The target is a four-helix bundle protein from Planctomycetota, possibly one domain of a larger chain. Its binding site lies almost entirely on helices and mixes exposed hydrophobic side chains with acidic and basic ones.

Target sequence: MGGKDFEELEVYQVGRRFRRAIYALSRSLPEAERFVLAQQMRRAALSVTNNIAEGHGIYTFKQNIAYLHRSRGGVCELRGDLNACEDEGYASEEQLQPLRAMAVRLTKLIDGYIRYLRARMNDS

The binder is a nanobody, numbered sequentially along its chain, which starts as: QVQLQESGGGSVQAGGSLTLSCAASGYTGRILGTGWFRQAPGKENEGVAAIFILDGDTTYADSVKGRFTISRDNAKDTVYLRMNSLKPEDTAIYYCASLIFNRRTLSSRRYWGQGTQVTVSS

Here is the predicted structure of the unmutated complex.
């Protein structure tokens, strides 16, 4: 189950696809957003996948769950950034819908994985 | 109400130094990052430097690399821009801006200060 298995986790695979889509959107933002919004989006997206991978490599269920909460928080922040993109007119509904769908799915996968880990903690 | 208060602007001779401050108050939620922007006479608004709260990392426009340093005082919600080796081309109104995420509304918004003038004479 260690770090070499994290690429096989569905939560990581969906997170990786989400990160790639966020990076693509961030490159399309106006030059004025190059500072702060676009770069924050990329850094948050990278953090989502890094926290899933780091938590998976951790020995204890409790520490893994803590990393997954960090990833979940990052997804929530990125959803807010997608709303900012919509409010400013930087992206069409057609562009945003797939990203929002990935964010929702990723949140559900993270929550399901947390529930699984909590159940395993209680079995011990 | 969210307020970003800039300070530290003024006039200096070429080669001089100034430090700008941006203090944030009245916000709900989380500051995700803060940047400095400037607008010179006859030019478009351009990003100068930014610092990101998530990892503390920084970024700079090519024109200021090696001369400007952005930093953050974690305890005071204050961001600084230390400007060394100032040139006449650095003359501009400098604005800070923070991207703030509100968990209740699930939205990020960029808030601006009112600006501070920096004038560099040759």
């Amino acid at each position: 189950m260690g770090g070499k298995d994290f690429e096989e986790l569905e939560v990581y695979q969906v997170g990786r696809r989400f990160r790639r889509a966020i990076y693509a959107l961030s490159r399309s933002l106006p030059e004025a957003e190059r500072f702060v919004l676009a770069q924050q989006m990329r850094r948050a997206a990278l953090s989502v996948t890094n926290n899933i991978a780091e938590g998976h490599g951790i020995y204890t269920f409790k520490q893994n769950i803590a990393y997954l909460h960090r990833s979940r928080g990052g997804v929530c922040e990125l959803r807010g950034d997608l709303n900012a993109c919509e409010d400013e007119g930087y992206a069409s509904e057609e562009q945003l819908q797939p990203l929002r769908a990935m964010a929702v799915r990723l949140t559900k996968l993270i929550d399901g994985y947390i529930r699984y880990l909590r159940a395993r903690m209680n079995d011990s | 109400q969210v307020q970003l208060q800039e300070s530290g602007g003024g006039s200096v001779q070429a080669g001089g130094s100034l430090t700008l401050s941006c203090a944030a108050s009245g916000y709900t939620g989380r500051i995700l990052g803060t940047g400095w922007f400037r607008q010179a006479p006859g030019k478009e608004n351009e990003g100068v430097a930014a610092i990101f709260i998530l990892d503390g990392d920084t970024t700079y426009a090519d024109s200021v690399k090696g001369r400007f340093t952005i930093s953050r005082d974690n305890a005071k919600d204050t961001v600084y821009l230390r400007m060394n080796s100032l040139k006449p081309e650095d003359t501009a109104i400098y604005y800070c801006a923070s991207l703030i995420f509100n968990r209740r509304t699930l939205s990020s918004r960029r808030y601006w200060g009112q600006g501070t003038q920096v004038t560099v004479s040759s």

All structures and effects here come from computation, not experiment. Each candidate mutates the incumbent, the best binder so far, and is judged against it.

For F52W/S107A, predicted affinity is severely compromised. In CDR2, F52 rests against the target's V36, Q39, Q40 and R43, while S107 in CDR3 only grazes the site. The variant has no reliable pose. Tryptophan may be too bulky here, but the two mutations cannot be separated.

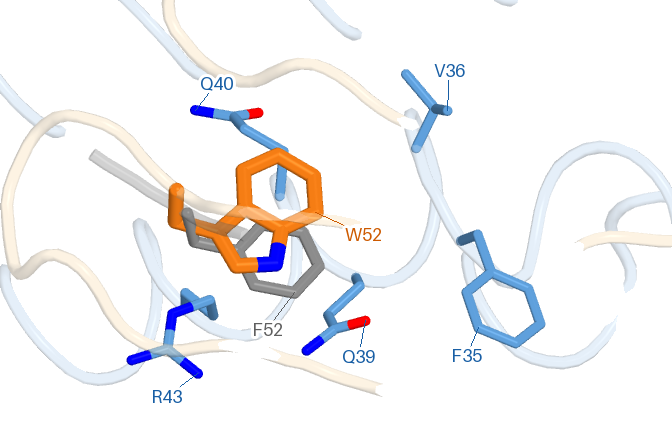
F52W near target V36, Q39, Q40 and R43, with the old side chain gray, the new one orange and target residues blue. Only one of the repeated predictions is pictured each time, with dashes for its possible hydrogen bonds; only those that persist from model to model count as bonds in the text.

Incorporating R30D/D55Y is predicted to leave affinity about the same. Position 30 in CDR1 loses its salt bridge to the target's E77. Position 55 trades its bridge to target R43 for packing against R43 and S47, and the binder's L54 also reaches S47. Either the bridges matter little or the packing compensates. The incumbent stays.

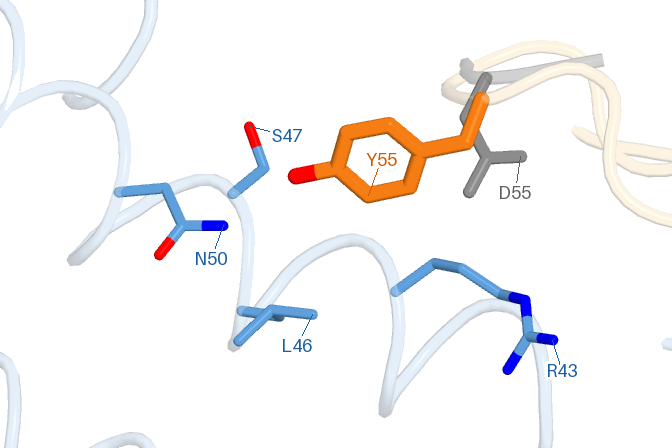
D55Y beside target R43 and S47.

F101L is likely to be strongly detrimental to binding. The CDR3 phenylalanine covers the target's C76, E77 and G80, and with leucine no credible pose emerges. In this background, the broad ring may be needed to seat the loop.

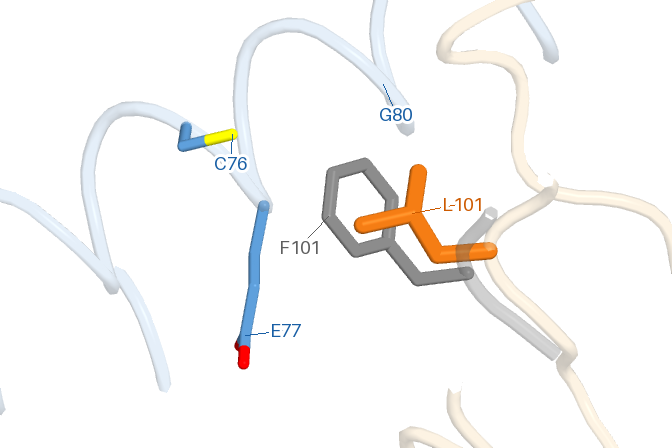
F101L beside target C76, E77 and G80.

The D57Q/T59E form is computed to perform better than the incumbent, and replaces it. In CDR2, Q57 still lies against the target's R43 but gives up aspartate's salt bridge. E59 keeps threonine's packing with target F35 and Q39, adding a salt bridge to R34 and a hydrogen bond to Q39. The longer, acidic side chain plausibly drives the gain, though neither mutation is tested alone.

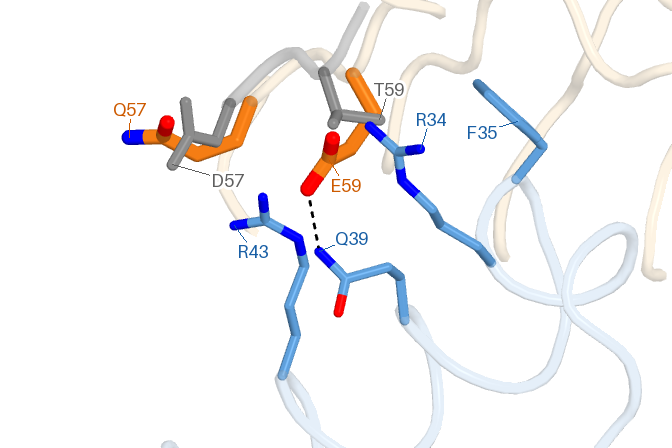
D57Q/T59E with target R34, F35, Q39 and R43.

The F52Y/E59F variant is a weaker predicted binder than the incumbent. Y52 hydrogen-bonds to the target's Q40 but leaves V36 and Q39. F59 retains packing but cannot bridge to target R34, and the binder's Y60 loses its backbone hydrogen bond to that arginine. Either mutation could be responsible.

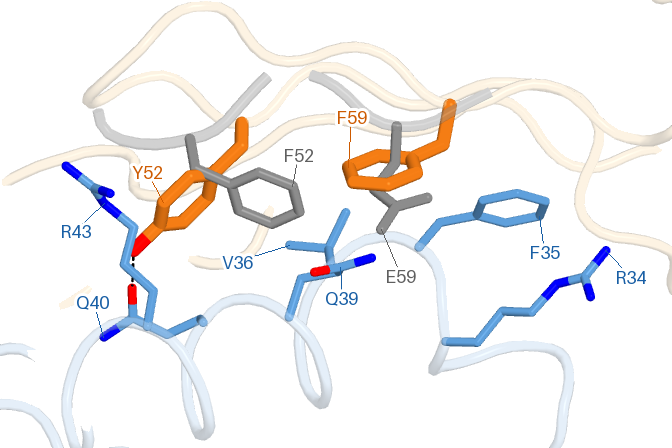
F52Y/E59F among target R34, F35, V36, Q39, Q40 and R43.

With L32E/D55S, expected affinity falls sharply, and no dependable pose is found. L32 in CDR1 normally touches the target's Q40 and E77, so a glutamate there might be repelled by E77. Serine also removes the charge with which the binder's D55 pairs with target R43.

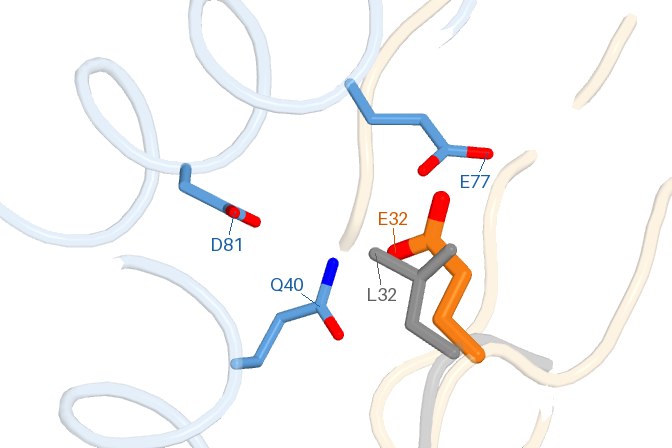
L32E laid onto the earlier pose, near target Q40, E77 and D81.

Incorporating L99Y is predicted to reduce affinity greatly. The CDR3 leucine nestles against the target's V36, L37 and Q40. Tyrosine keeps L37 and reaches A84, but abandons V36 and Q40. This patch apparently suits a compact aliphatic group better than a long, polar-tipped ring.

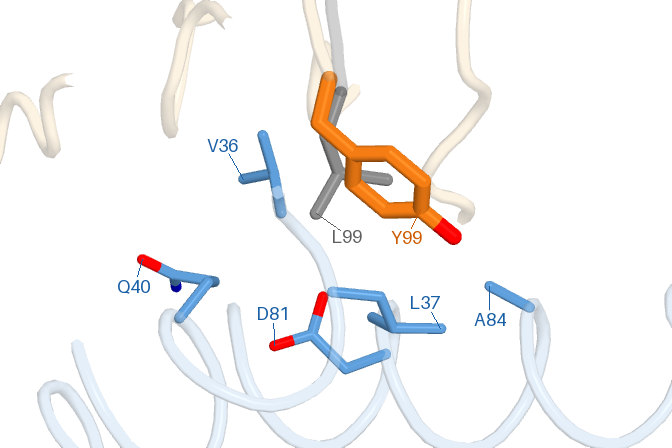
L99Y among target V36, L37, Q40 and A84.

L54R is likely to be beneficial for binding, and joins the incumbent. Where the CDR2 leucine leans on the target's R43, arginine extends past A44, hydrogen-bonds to S47 and forms a salt bridge with E77. Its length and positive charge appear to let one residue engage two target helices.

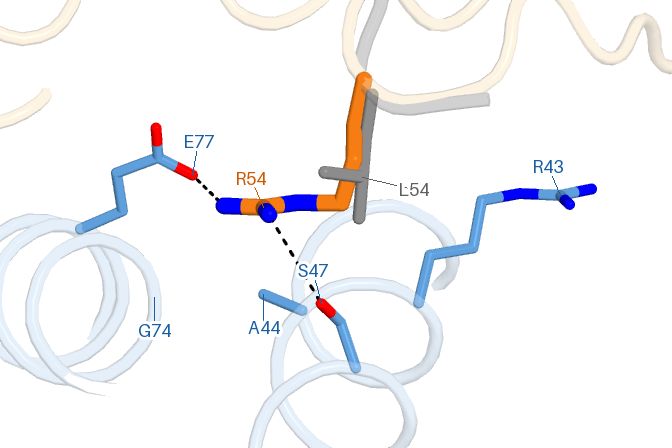
L54R with target R43, A44, S47 and E77.

In the model, the F52K/R54Y form performs far worse than the incumbent and has no trustworthy pose. Lysine replaces a well-packed ring with a positive charge near the target's R43, while tyrosine forfeits the bridge to target E77. Both could contribute.

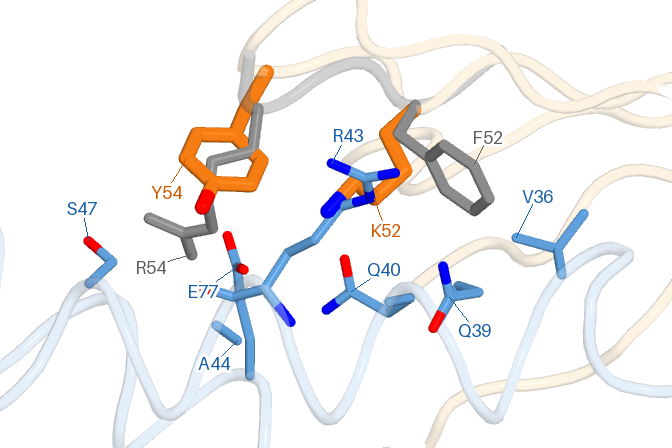
F52K/R54Y laid onto the earlier pose, near target Q40, R43, S47 and E77.

The L32Y/S108Y variant is expected to be a much weaker binder. The pose shifts: Y32 meets the target's Q39, Q40 and R43, and Y108 lies against Q40 and E77. The hydrogen bonds from S108 in CDR3 to target G80 and D81 vanish, as does part of the binder's F52 packing. New salt bridges to target D87 and E88 do not make up for this, suggesting that the rings do not fit the original arrangement.

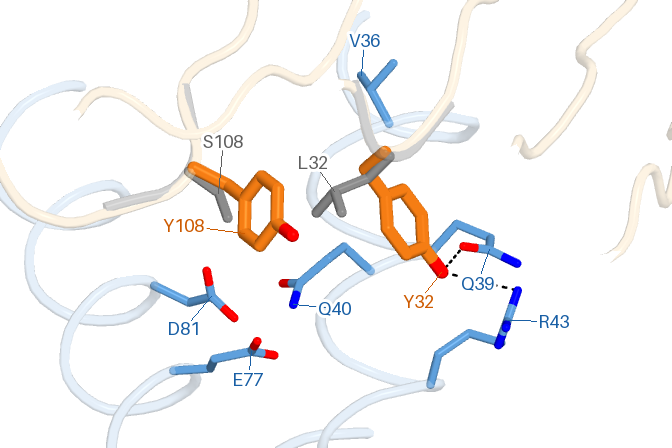
L32Y/S108Y near target Q39, Q40, R43, E77 and D81, with the old binder laid onto the new pose.

For F101L/L106Q, predicted affinity is improved, and both mutations carry forward. L101 touches the target's C76 and E77 but no longer G80, while Q106 preserves a backbone hydrogen bond to N83. The binder's S107 now hydrogen-bonds to target D87, and its R54 to the backbone of target R70. F101L alone fared badly earlier, so Q106, the intervening CDR2 mutations, or both may allow the loop to settle around leucine.

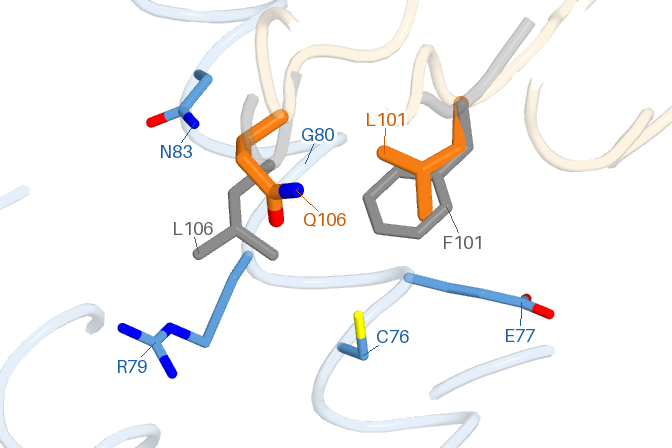
F101L/L106Q beside target C76, E77, G80 and N83.

Incorporating L101V/S108A is computed to cut affinity steeply, leaving no convincing pose. Valine has less reach toward the target's C76 and E77, and alanine lacks the hydroxyl with which serine can bond to target D81. Even these modest trims, taken together, seem to unseat CDR3.

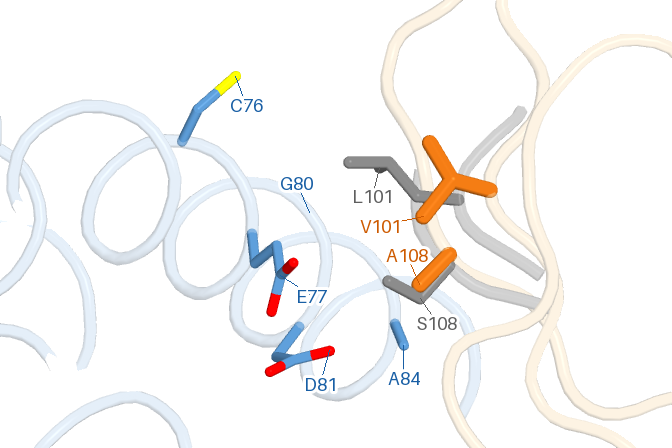
L101V/S108A near target C76, E77, G80 and D81.

S107N/S108V is likely to be very detrimental to binding. N107 hydrogen-bonds to the target's N83 instead of D87, and V108 merely touches G80 and D81 where serine bonded to both. The binder's Q106 also loses its backbone bond to N83. Disruption of this polar network probably explains the decline.

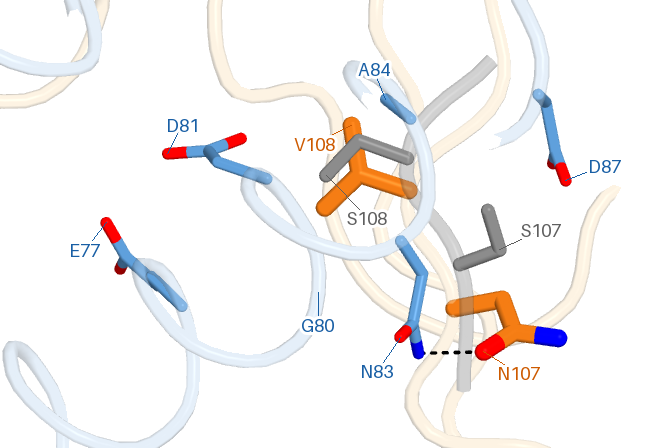
S107N/S108V with target G80, D81, N83 and D87.

The G33I/S107L form is predicted to perform far worse than the incumbent. In CDR1, I33 meets the target's V36 and Q40, where glycine hardly made contact. However, the binder's F52 loses V36, and its R54 loses target A44 and S47, which suggests crowding. L107 surrenders the hydrogen bond to target D87 and only brushes N83.

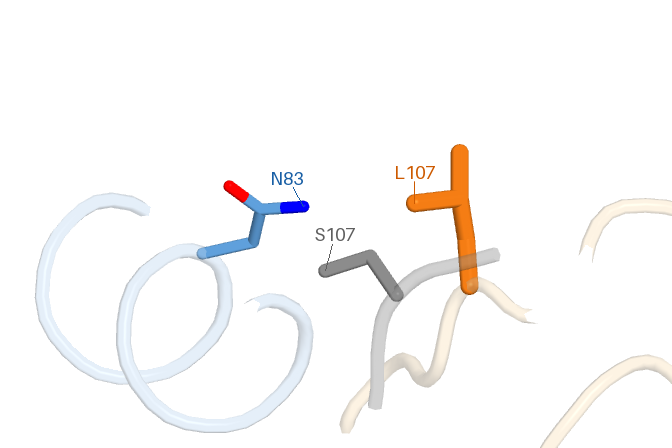
S107L near target N83, with the old binder laid onto the new pose.

The E59Y variant is modelled as a weaker binder than the incumbent. Tyrosine hydrogen-bonds to the target's Q39 and R43, but gives up the salt bridge to R34 and packing with F35. This single mutation supports the inference that glutamate suits the position better than an aromatic ring.

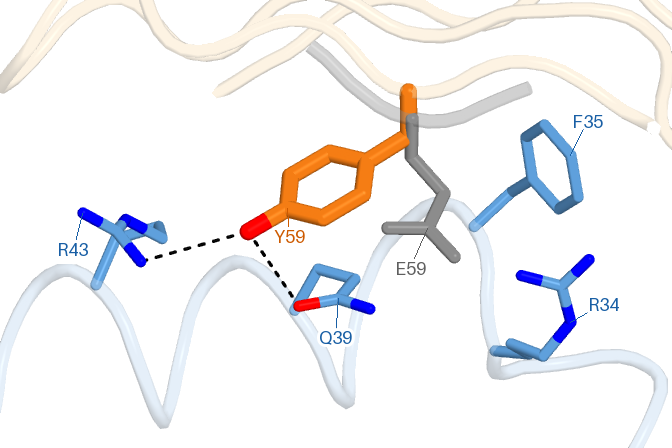
E59Y among target R34, F35, Q39 and R43.

With L32I/L101G, computed affinity is badly compromised and the pose is unresolved. Glycine removes the side chain that covers the target's C76 and E77, while isoleucine moves a branch closer to the backbone beside target Q40. The deletion is the more drastic change, but their shares are unknown.

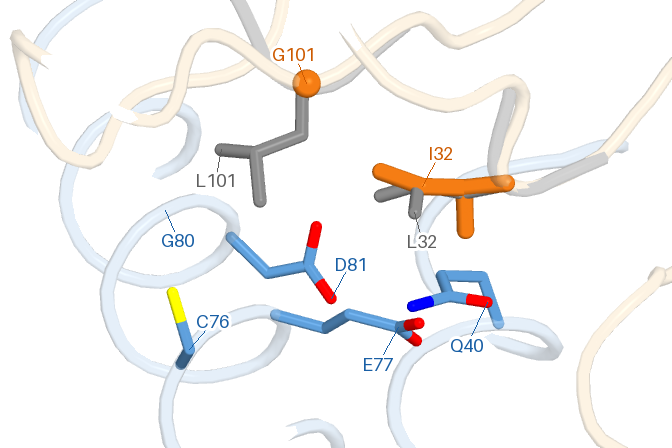
L32I/L101G laid onto the earlier pose, near target Q40, C76 and E77.

Incorporating R30K is expected to leave affinity essentially unaltered, so the incumbent stands. Lysine reproduces arginine's salt bridge to the target's E77. Together with the earlier R30D/D55Y candidate, this suggests a tolerant position.

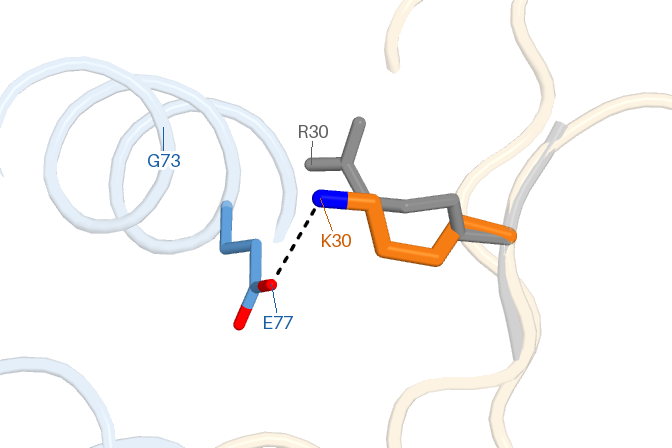
R30K beside target G73 and E77.

The best design carries L54R/D57Q/T59E/F101L/L106Q. It has a confidently modelled interface and is predicted to bind far better than the starting nanobody.

Final sequence: QVQLQESGGGSVQAGGSLTLSCAASGYTGRILGTGWFRQAPGKENEGVAAIFIRDGQTEYADSVKGRFTISRDNAKDTVYLRMNSLKPEDTAIYYCASLILNRRTQSSRRYWGQGTQVTVSS

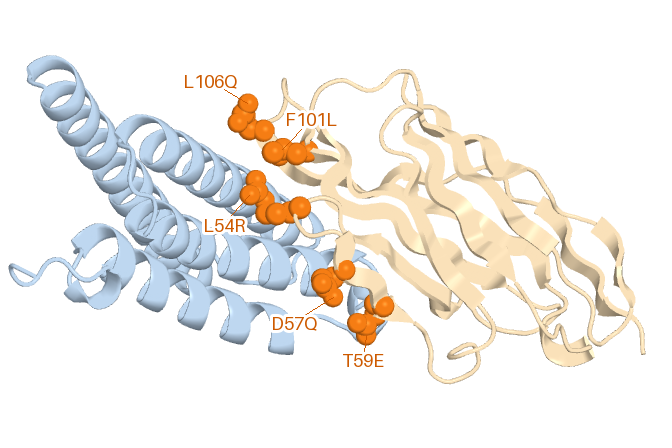
The final complex, with the target pale blue, the binder pale orange and the side chains that differ from the start as orange spheres.

Against this target, the predictions favor a hydrophobic center bordered by complementary charges. On the binder, F52 and L99 cover the target's V36, L37 and Q40 region, with L32 alongside and framework F37 against target F35. The binder's position 54 favors a long cation that reaches target S47 and E77, and its position 59 an acid facing target R34. In CDR3, the favored arrangement has serines at 107 and 108, bonding to target D87, G80 and D81, and a substantial hydrophobic residue at 101. Leucine serves there in the company of Q106 and the revised CDR2.

The predictions disfavor tyrosine at binder positions 59 and 99. With less certainty, because the mutations came in pairs, they also disfavor replacing L32, F52 or either serine, filling the space at G33, and shrinking 101 below leucine. New contacts are a poor bargain when they displace those that hold the binder in place.